# Substitutions in a minibinder against a Cytophagales putative membrane protein

The starting design is an 86-residue minibinder that lays its second and third helices against a helical stretch of its target, a putative membrane protein from Cytophagales.

Target sequence, possibly a single domain of the protein: MKKMTWNALLLACMFAAVSCNTSSDNDSKDAAEEQNEATFDDSNMEDDAEFAVAAADGGMMEVQLGELAQSKGSSQAVKDFGKMMADDHGKANTELKALAQQKNITLPTTLSDKSQKMYDDLSKKTGKDFDKDYMSHMVDDHKDDIDKFQKQADNGNDPDLKSWAANKVPTLKQHLEKAQSVRDAVK

Starting binder: MNPQEIVAELQKRHDKDDPEEVQLVENFTDLVDLAVKEDDIAHKKFYYTKGVNLAKNYIANHPDVSEEIKALLEELIVEMEKEIAQ

Predicted structure:
């Protein structure tokens, strides 16, 4: 039996114990939050990790919804917006995953239950109903994202996550303006 | 080797049973793909800088990484730093 590294030994032990005790009730976001609470106990990094987890979940959702909009969108403007979402949030997700690994922050790898439900609800809509609901959701999400990213940029503790969040705010504002314009056109 | 070629060697040679090493190689794949496709030199340097930081941090925190993988990561750092300096 190979002697595993400390990290690999933990993984092997957790695999055996986890298969007995990790039930289907925790989503990937909840699991990441629990791991980060253990990792960053007594650290000012807990709030930075919470931001990163929320950003990762939201970013995965916006990529998947953007792909959905490219295929299901009725208007070309909605399809084009969906492509922009998939491309720009895809790049942001790549950046965040690298930062998280560097910082020993665990990220979700699948959508939270809330994000999955949003995807599922939109996937059942067609035509103009899809366009209206998708664009309305994109306006609301980007307002929330701008607030969260601005708060991280202003109040975060990790310099790299602060700088990253600040770097994304102008793009998120451009996305919001475009989303409002397209929403108004598809009403 | 340029950064893309070094990442291709990492994809071939990394320990597929080590989840952190798998994640590392996936992150380098994505970062280098973005950097190569980026037309703006400042954005290209941004992606390579993240790659350098990721590689340096991984080496520092994984003293048990194989000599083969460590050598590829060190070469990757050198080549990415060349791209940043241009």
């Amino acid at each position: 039996m190979k002697k595993m590294t400390w990290n690999a030994l933990l993984l092997a032990c957790m695999f055996a114990a986890v298969s007995c005790n990790t039930s289907s009730d925790n989503d990937s976001k909840d699991a990441a939050e629990e791991q980060n609470e253990a990792t960053f106990d007594d650290s000012n990094m807990e709030d930075d990790a919470e931001f990163a987890v929320a950003a990762a979940d939201g970013g995965m959702m916006e990529v998947q919804l953007g792909e959905l909009a490219q295929s299901k969108g009725s208007s070309q403007a909605v399809k084009d917006f969906g492509k922009m979402m998939a491309d720009d949030h895809g790049k942001a997700n790549t950046e965040l995953k690298a930062l998280a690994q560097q910082k020993n922050i665990t990220l979700p790898t699948t959508l939270s239950d809330k994000s999955q439900k949003m995807y599922d609800d939109l996937s059942k809509k067609t035509g103009k109903d899809f366009d209206k609901d998708y664009m309305s959701h994109m306006v609301d999400d980007h307002k929330d994202d701008i607030d969260k990213f601005q708060k991280q940029a202003d109040n975060g503790n990790d310099p790299d996550l602060k700088s990253w969040a600040a770097n994304k705010v102008p793009t998120l504002k451009q996305h919001l303006e475009k989303a409002q314009s397209v929403r108004d056109a598809v009403k | 080797m340029n950064p893309q070629e070094i990442v291709a060697e990492l994809q071939k040679r990394h320990d597929k049973d080590d989840p952190e090493e798998v994640q590392l190689v996936e992150n380098f794949t994505d970062l280098v793909d973005l950097a190569v496709k980026e037309d703006d030199i400042a954005h290209k340097k941004f992606y390579y800088t993240k790659g350098v930081n990721l590689a340096k941090n991984y080496i520092a925190n994984h003293p048990d990484v194989s000599e083969e993988i460590k050598a590829l990561l060190e070469e990757l750092i050198v080549e990415m730093e060349k791209e940043i300096a241009q």

On binder helix 2, E20, Q23, L24 and N27 gather around target Q101, D30 forms a salt bridge with target K97, and L31 and L34 together cover target K91, T94 and A98. On helix 3, F46, Y47 and K50 meet target E95, while L54 and N57 reach target Q102. All structures here are models, and the effects on binding are computed estimates that no experiment has tested. Each candidate is compared with the parent, the best design up to that point.

## Candidate 1: L54->M

Computed binding goes down sharply. In the parent, L54 on helix 3 rests against target Q101 and Q102; with methionine, the binder has no reliable placement. The longer, more flexible side chain may fit this spot less well than branched leucine.

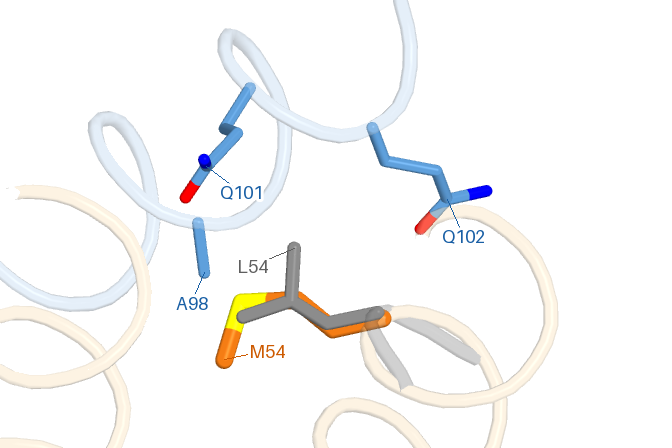
L54->M laid onto the parent's pose, with the old side chain in gray, the new one in orange, and target A98, Q101 and Q102 in blue. In every panel, a dashed line is a polar contact in that particular model; a bond that most other predictions lack is treated as absent in the text.

## Candidate 2: Y47->F

This substitution is predicted to be severely damaging. Y47 on helix 3 lies against target E95 and hydrogen-bonds to it, whereas the candidate's docking is uncertain. Phenylalanine keeps the ring without the hydroxyl, which plausibly leaves a bulky group beside the carboxylate with no polar bond to compensate.

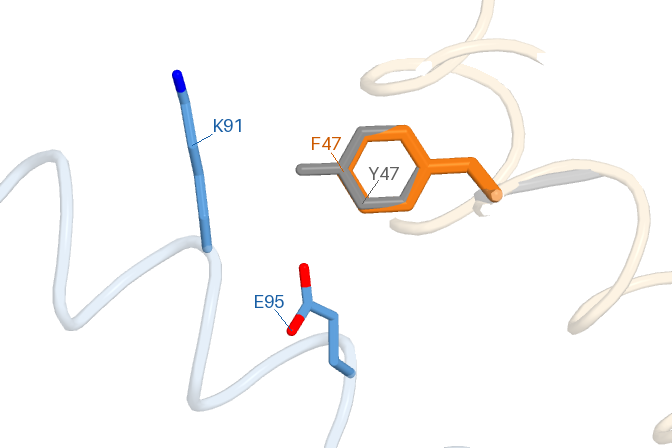
Y47->F overlaid on the parent's pose, beside target K91 and E95.

## Candidate 3: F46->K

The candidate scores far below the parent. F46 on helix 3 leans on target E95. Lysine could in principle pair with that acid, yet no convincing complex emerges, suggesting that aromatic surface matters more here than complementary charge.

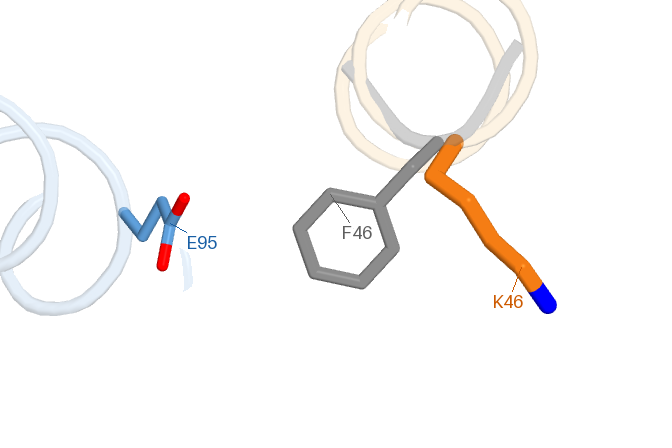
F46->K and target E95, with the candidate placed in the parent's pose.

## Candidate 4: Y47->V

The result is a large predicted gain, and this candidate becomes the parent. Valine still touches target E95 but gives up the hydrogen bond, and the binder shifts. Binder H43 now hydrogen-bonds to E95, binder E38 forms a salt bridge with target K91, and F46 reaches target W164. Binder L31 loses contact with target T94 and A98.

Phenylalanine and valine both lack the hydroxyl, so size probably explains their opposite outcomes: removing the ring may let helix 3 settle where neighboring residues can engage.

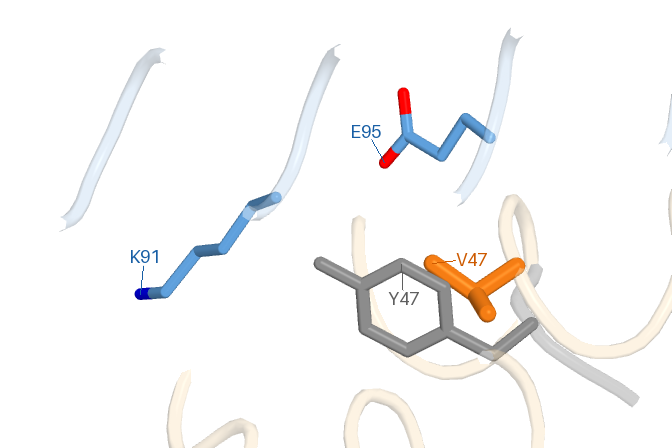
Y47->V next to target K91 and E95.

## Candidate 5: D30->A

Alanine here is expected to reduce affinity greatly. In the shifted parent, D30 on helix 2 only grazes target T94 and K97, yet the candidate cannot be placed with confidence. Such light contacts do not explain so large an effect.

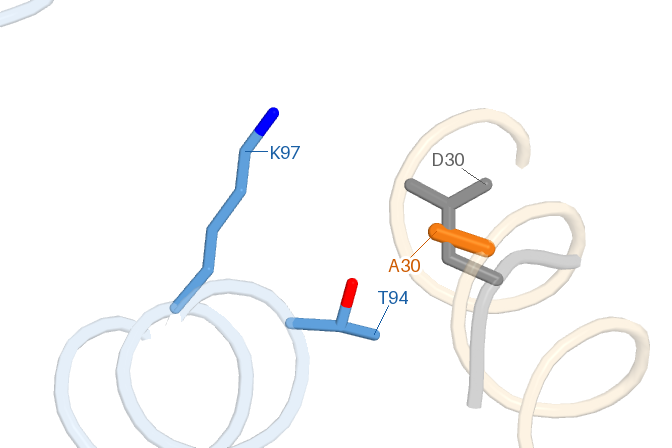
D30->A with target T94 and K97.

## Candidate 6: L54->H

A large predicted loss follows. L54 now fits against target A98, Q101 and Q102, and histidine leaves the binding mode unresolved. Taken with the methionine result, this suggests that the site prefers both leucine's nonpolar character and its shape.

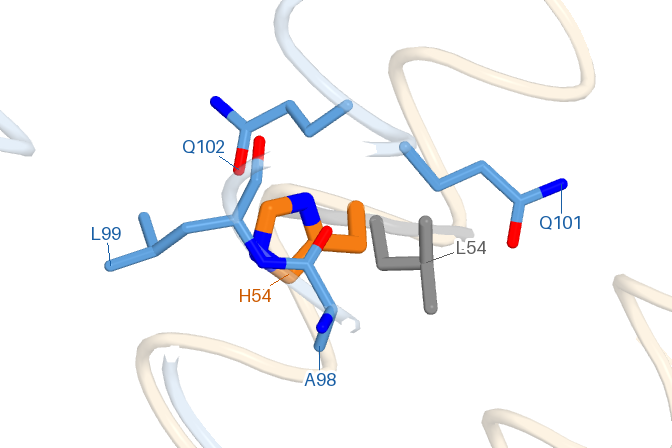
L54->H superimposed on the parent's pose, among target A98, L99, Q101 and Q102.

## Candidate 7: D30->S

Computed binding falls steeply. The parent's aspartate makes only glancing contact with target T94 and K97, and the serine version yields no dependable pose. A small polar group does not stand in for aspartate in this parent; longer-range attraction to K97 might contribute, but that is conjecture.

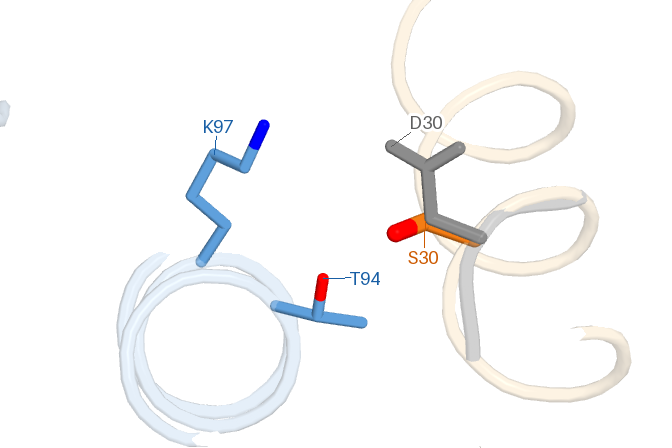
D30->S laid onto the parent's pose near target T94 and K97.

## Candidate 8: F28->L

This candidate scores far above the parent and replaces it, carrying V47 along. Neither phenylalanine nor leucine at this helix 2 position makes lasting contact with the target. The changes appear nearby: binder N27 and L31 gain contact with target A98, while L24 stops packing against target Q101. The effect is probably indirect, with the smaller side chain adjusting how helix 2 sits within the binder and meets the target.

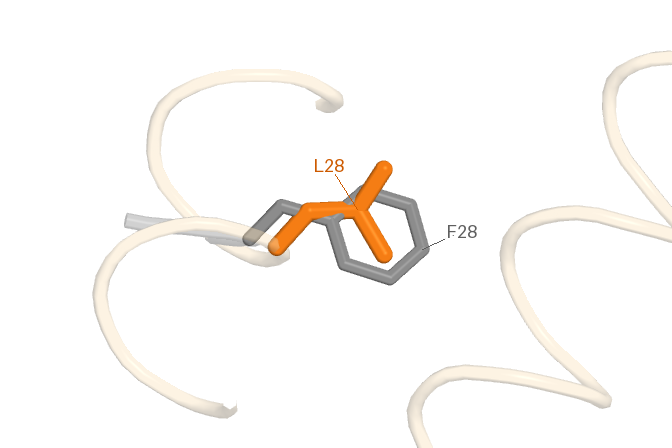
F28->L, with no target residue near enough to draw.

## Candidate 9: D30->A

In the parent containing L28, this substitution is predicted to be tolerated, with about the same computed binding; it is not carried forward. Aspartate and alanine both just brush target T94, and binder K50 gains a contact with target W164.

The same substitution brought a large predicted loss before F28->L. Leucine at 28 may steady the interface enough that the aspartate becomes dispensable, so a position's tolerance can depend on the surrounding sequence.

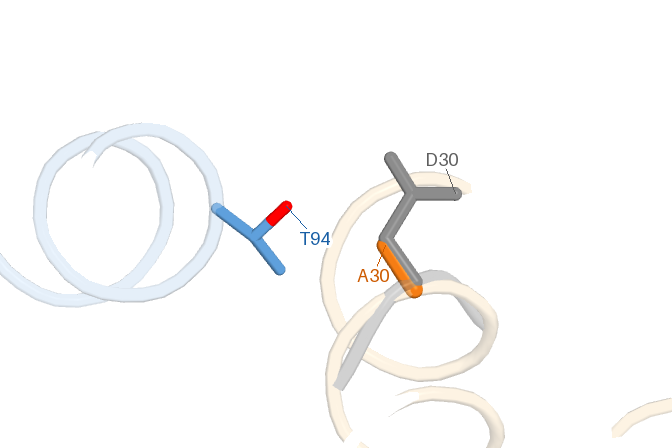
D30->A beside target T94.

## Candidate 10: Q23->S

Computed binding goes down. Q23 on helix 2 lies along target Q101, while serine scarcely reaches it. The shorter side chain likely gives up useful contact surface.

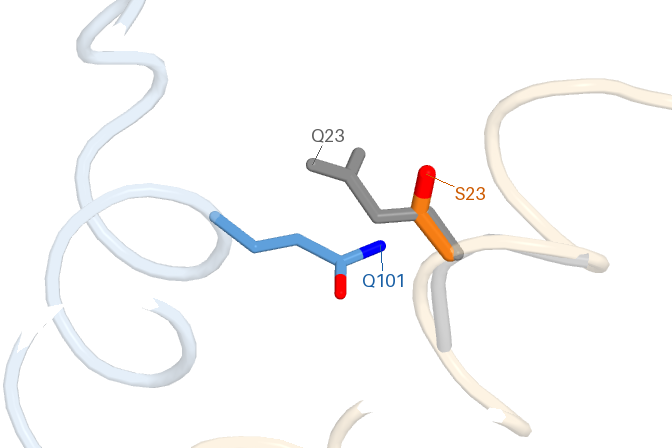
Q23->S and target Q101.

## Candidate 11: H43->W

The substitution is predicted to be highly damaging. H43 on helix 3 supplies a hydrogen bond to target E95, and with tryptophan the model finds no trustworthy arrangement. The larger ring may be unable to reproduce that bond without crowding its surroundings.

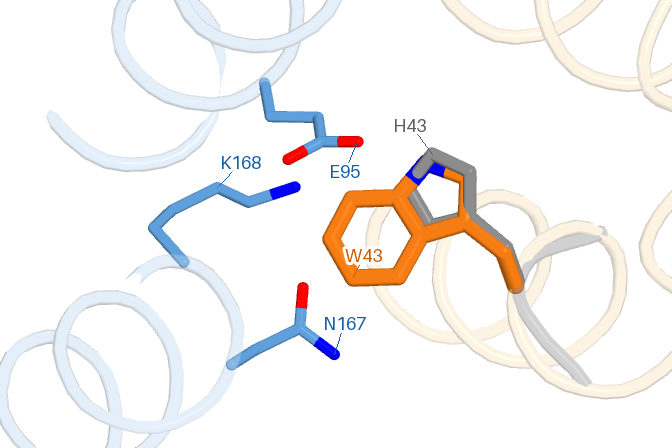
H43->W overlaid on the parent's pose, with target E95, N167 and K168.

## Candidate 12: Q23->L

The candidate scores about level with the parent, which keeps Q23. Leucine rests on target Q101 much as glutamine does. Set beside serine, it suggests that this position needs enough side chain to reach the target, with polarity mattering little.

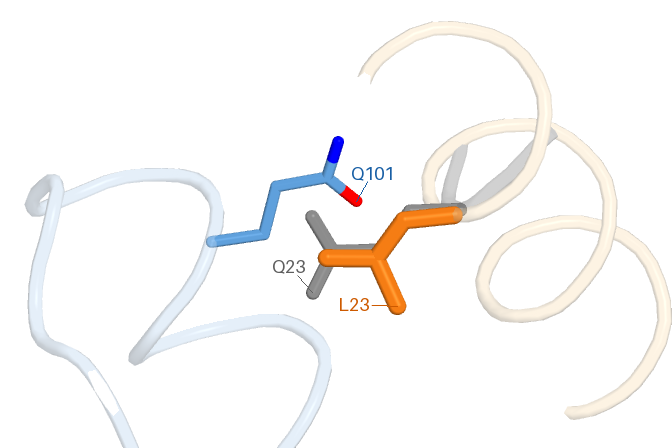
Q23->L alongside target Q101.

## Candidate 13: E20->Q

Computed binding is essentially unchanged, and E20 stays. Both residues at this helix 2 position make a backbone hydrogen bond with target Q101. Glutamine preserves the size and polarity of glutamate, so the negative charge appears unnecessary.

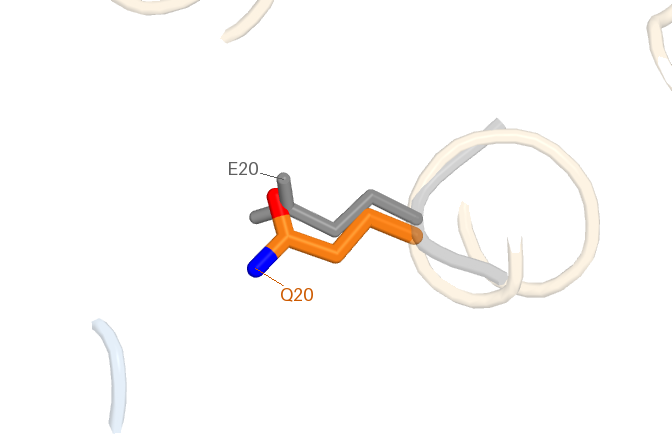
E20->Q, with no target residue within drawing range.

## Candidate 14: F46->L

This change is expected to reduce affinity substantially. In the current parent, F46 spans target E95, W164 and N167. Leucine retains only a faint contact with N167, and the binder moves. As with lysine earlier, the likely shortfall is the broad aromatic face, which hydrophobicity alone does not replace.

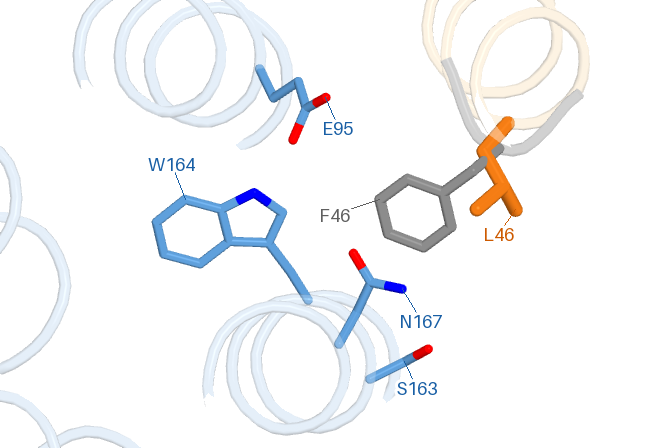
F46->L among target E95, S163, W164 and N167.

## Candidate 15: E20->F

The candidate scores below the parent. The backbone hydrogen bond with target Q101 survives, but the pose changes. That bond cannot account for the difference; since glutamine is tolerated, a bulky nonpolar ring is a likelier cause than the missing charge.

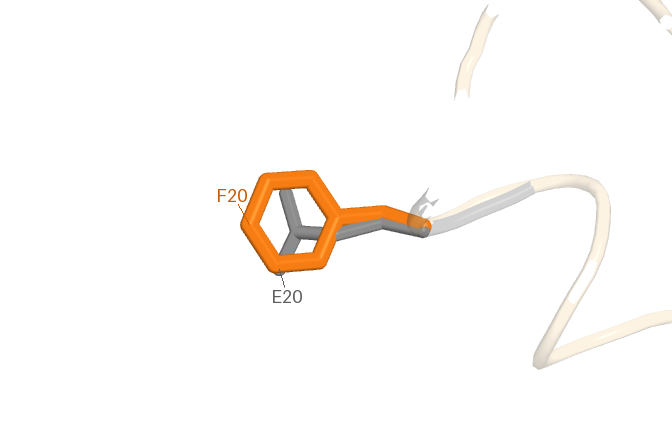
E20->F with the parent laid onto the new pose and no target residue close enough to show.

## Candidate 16: K50->I

Isoleucine is predicted to be advantageous, and it joins V47 and L28 in the new parent. K50 on helix 3 contacts target L99; I50 keeps that contact and adds one with target E95. A branched hydrocarbon plausibly suits L99 and the aliphatic stem of E95 better than a flexible lysine, which forms no salt bridge with that acid in the parent.

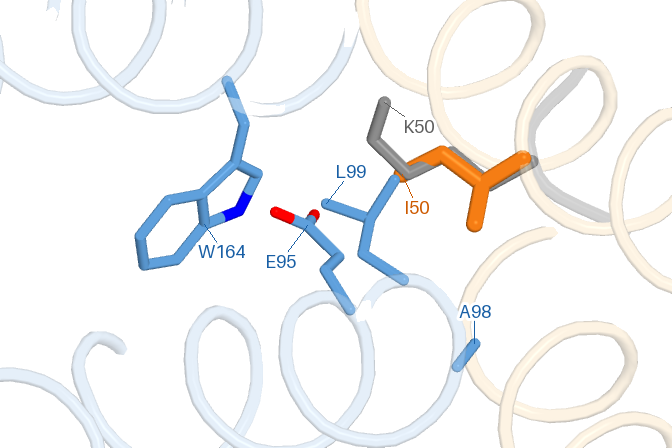
K50->I surrounded by target E95, A98, L99 and W164.

## Candidate 17: H43->K

There is no clear predicted gain or loss, so the parent keeps H43. Lysine loses the hydrogen bond to target E95 and finds no stable target contact, while binder L34 also loses touch with E95. The bond thus seems dispensable in this parent, which makes bulk the more plausible reason for the earlier tryptophan result.

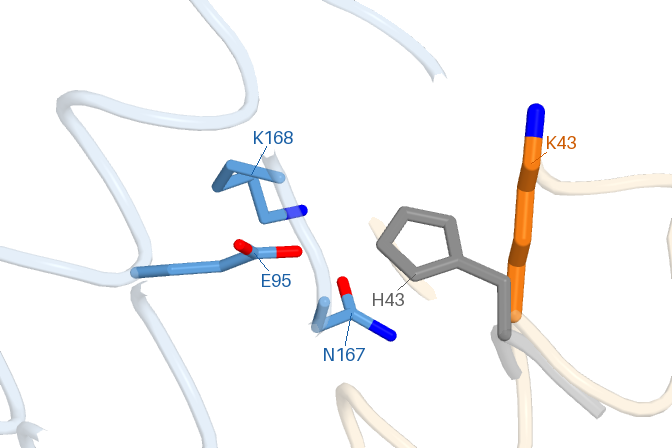
H43->K near target E95, N167 and K168.

## Final design: F28->L/Y47->V/K50->I

Candidate 16 is the best design overall. Its computed binding is far above that of the starting design, and its interface is modeled with confidence.

Final binder: MNPQEIVAELQKRHDKDDPEEVQLVENLTDLVDLAVKEDDIAHKKFVYTIGVNLAKNYIANHPDVSEEIKALLEELIVEMEKEIAQ

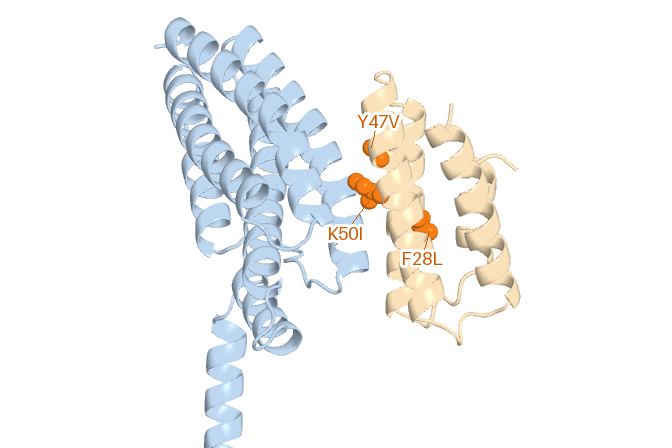
The whole final complex, with the target in pale blue, the binder in pale orange, and the side chains from F28->L/Y47->V/K50->I as orange spheres.

## What this target wants from a binder

The predictions favor closely fitted nonpolar side chains on binder helix 3, even around the charged target residue E95. That means phenylalanine at 46 against target W164 and N167, compact valine at 47 against E95, isoleucine at 50 across E95 and L99, and leucine at 54 against A98, Q101 and Q102.

On helix 2, they favor leucine over phenylalanine at 28, away from direct contact, a side chain at 23 long enough to reach target Q101, and glutamate or glutamine at 20. Binder L24, N27, L31, L34 and N57 also line the modeled interface, though no alternatives are tested there. Aspartate is the safer choice at 30, where alanine is tolerated only with L28 present, and position 43 accepts histidine or lysine.

The predictions argue against large aromatic rings at binder positions 20, 43 and 47, serine at 23 or 30, lysine or leucine at 46, and methionine or histidine at 54.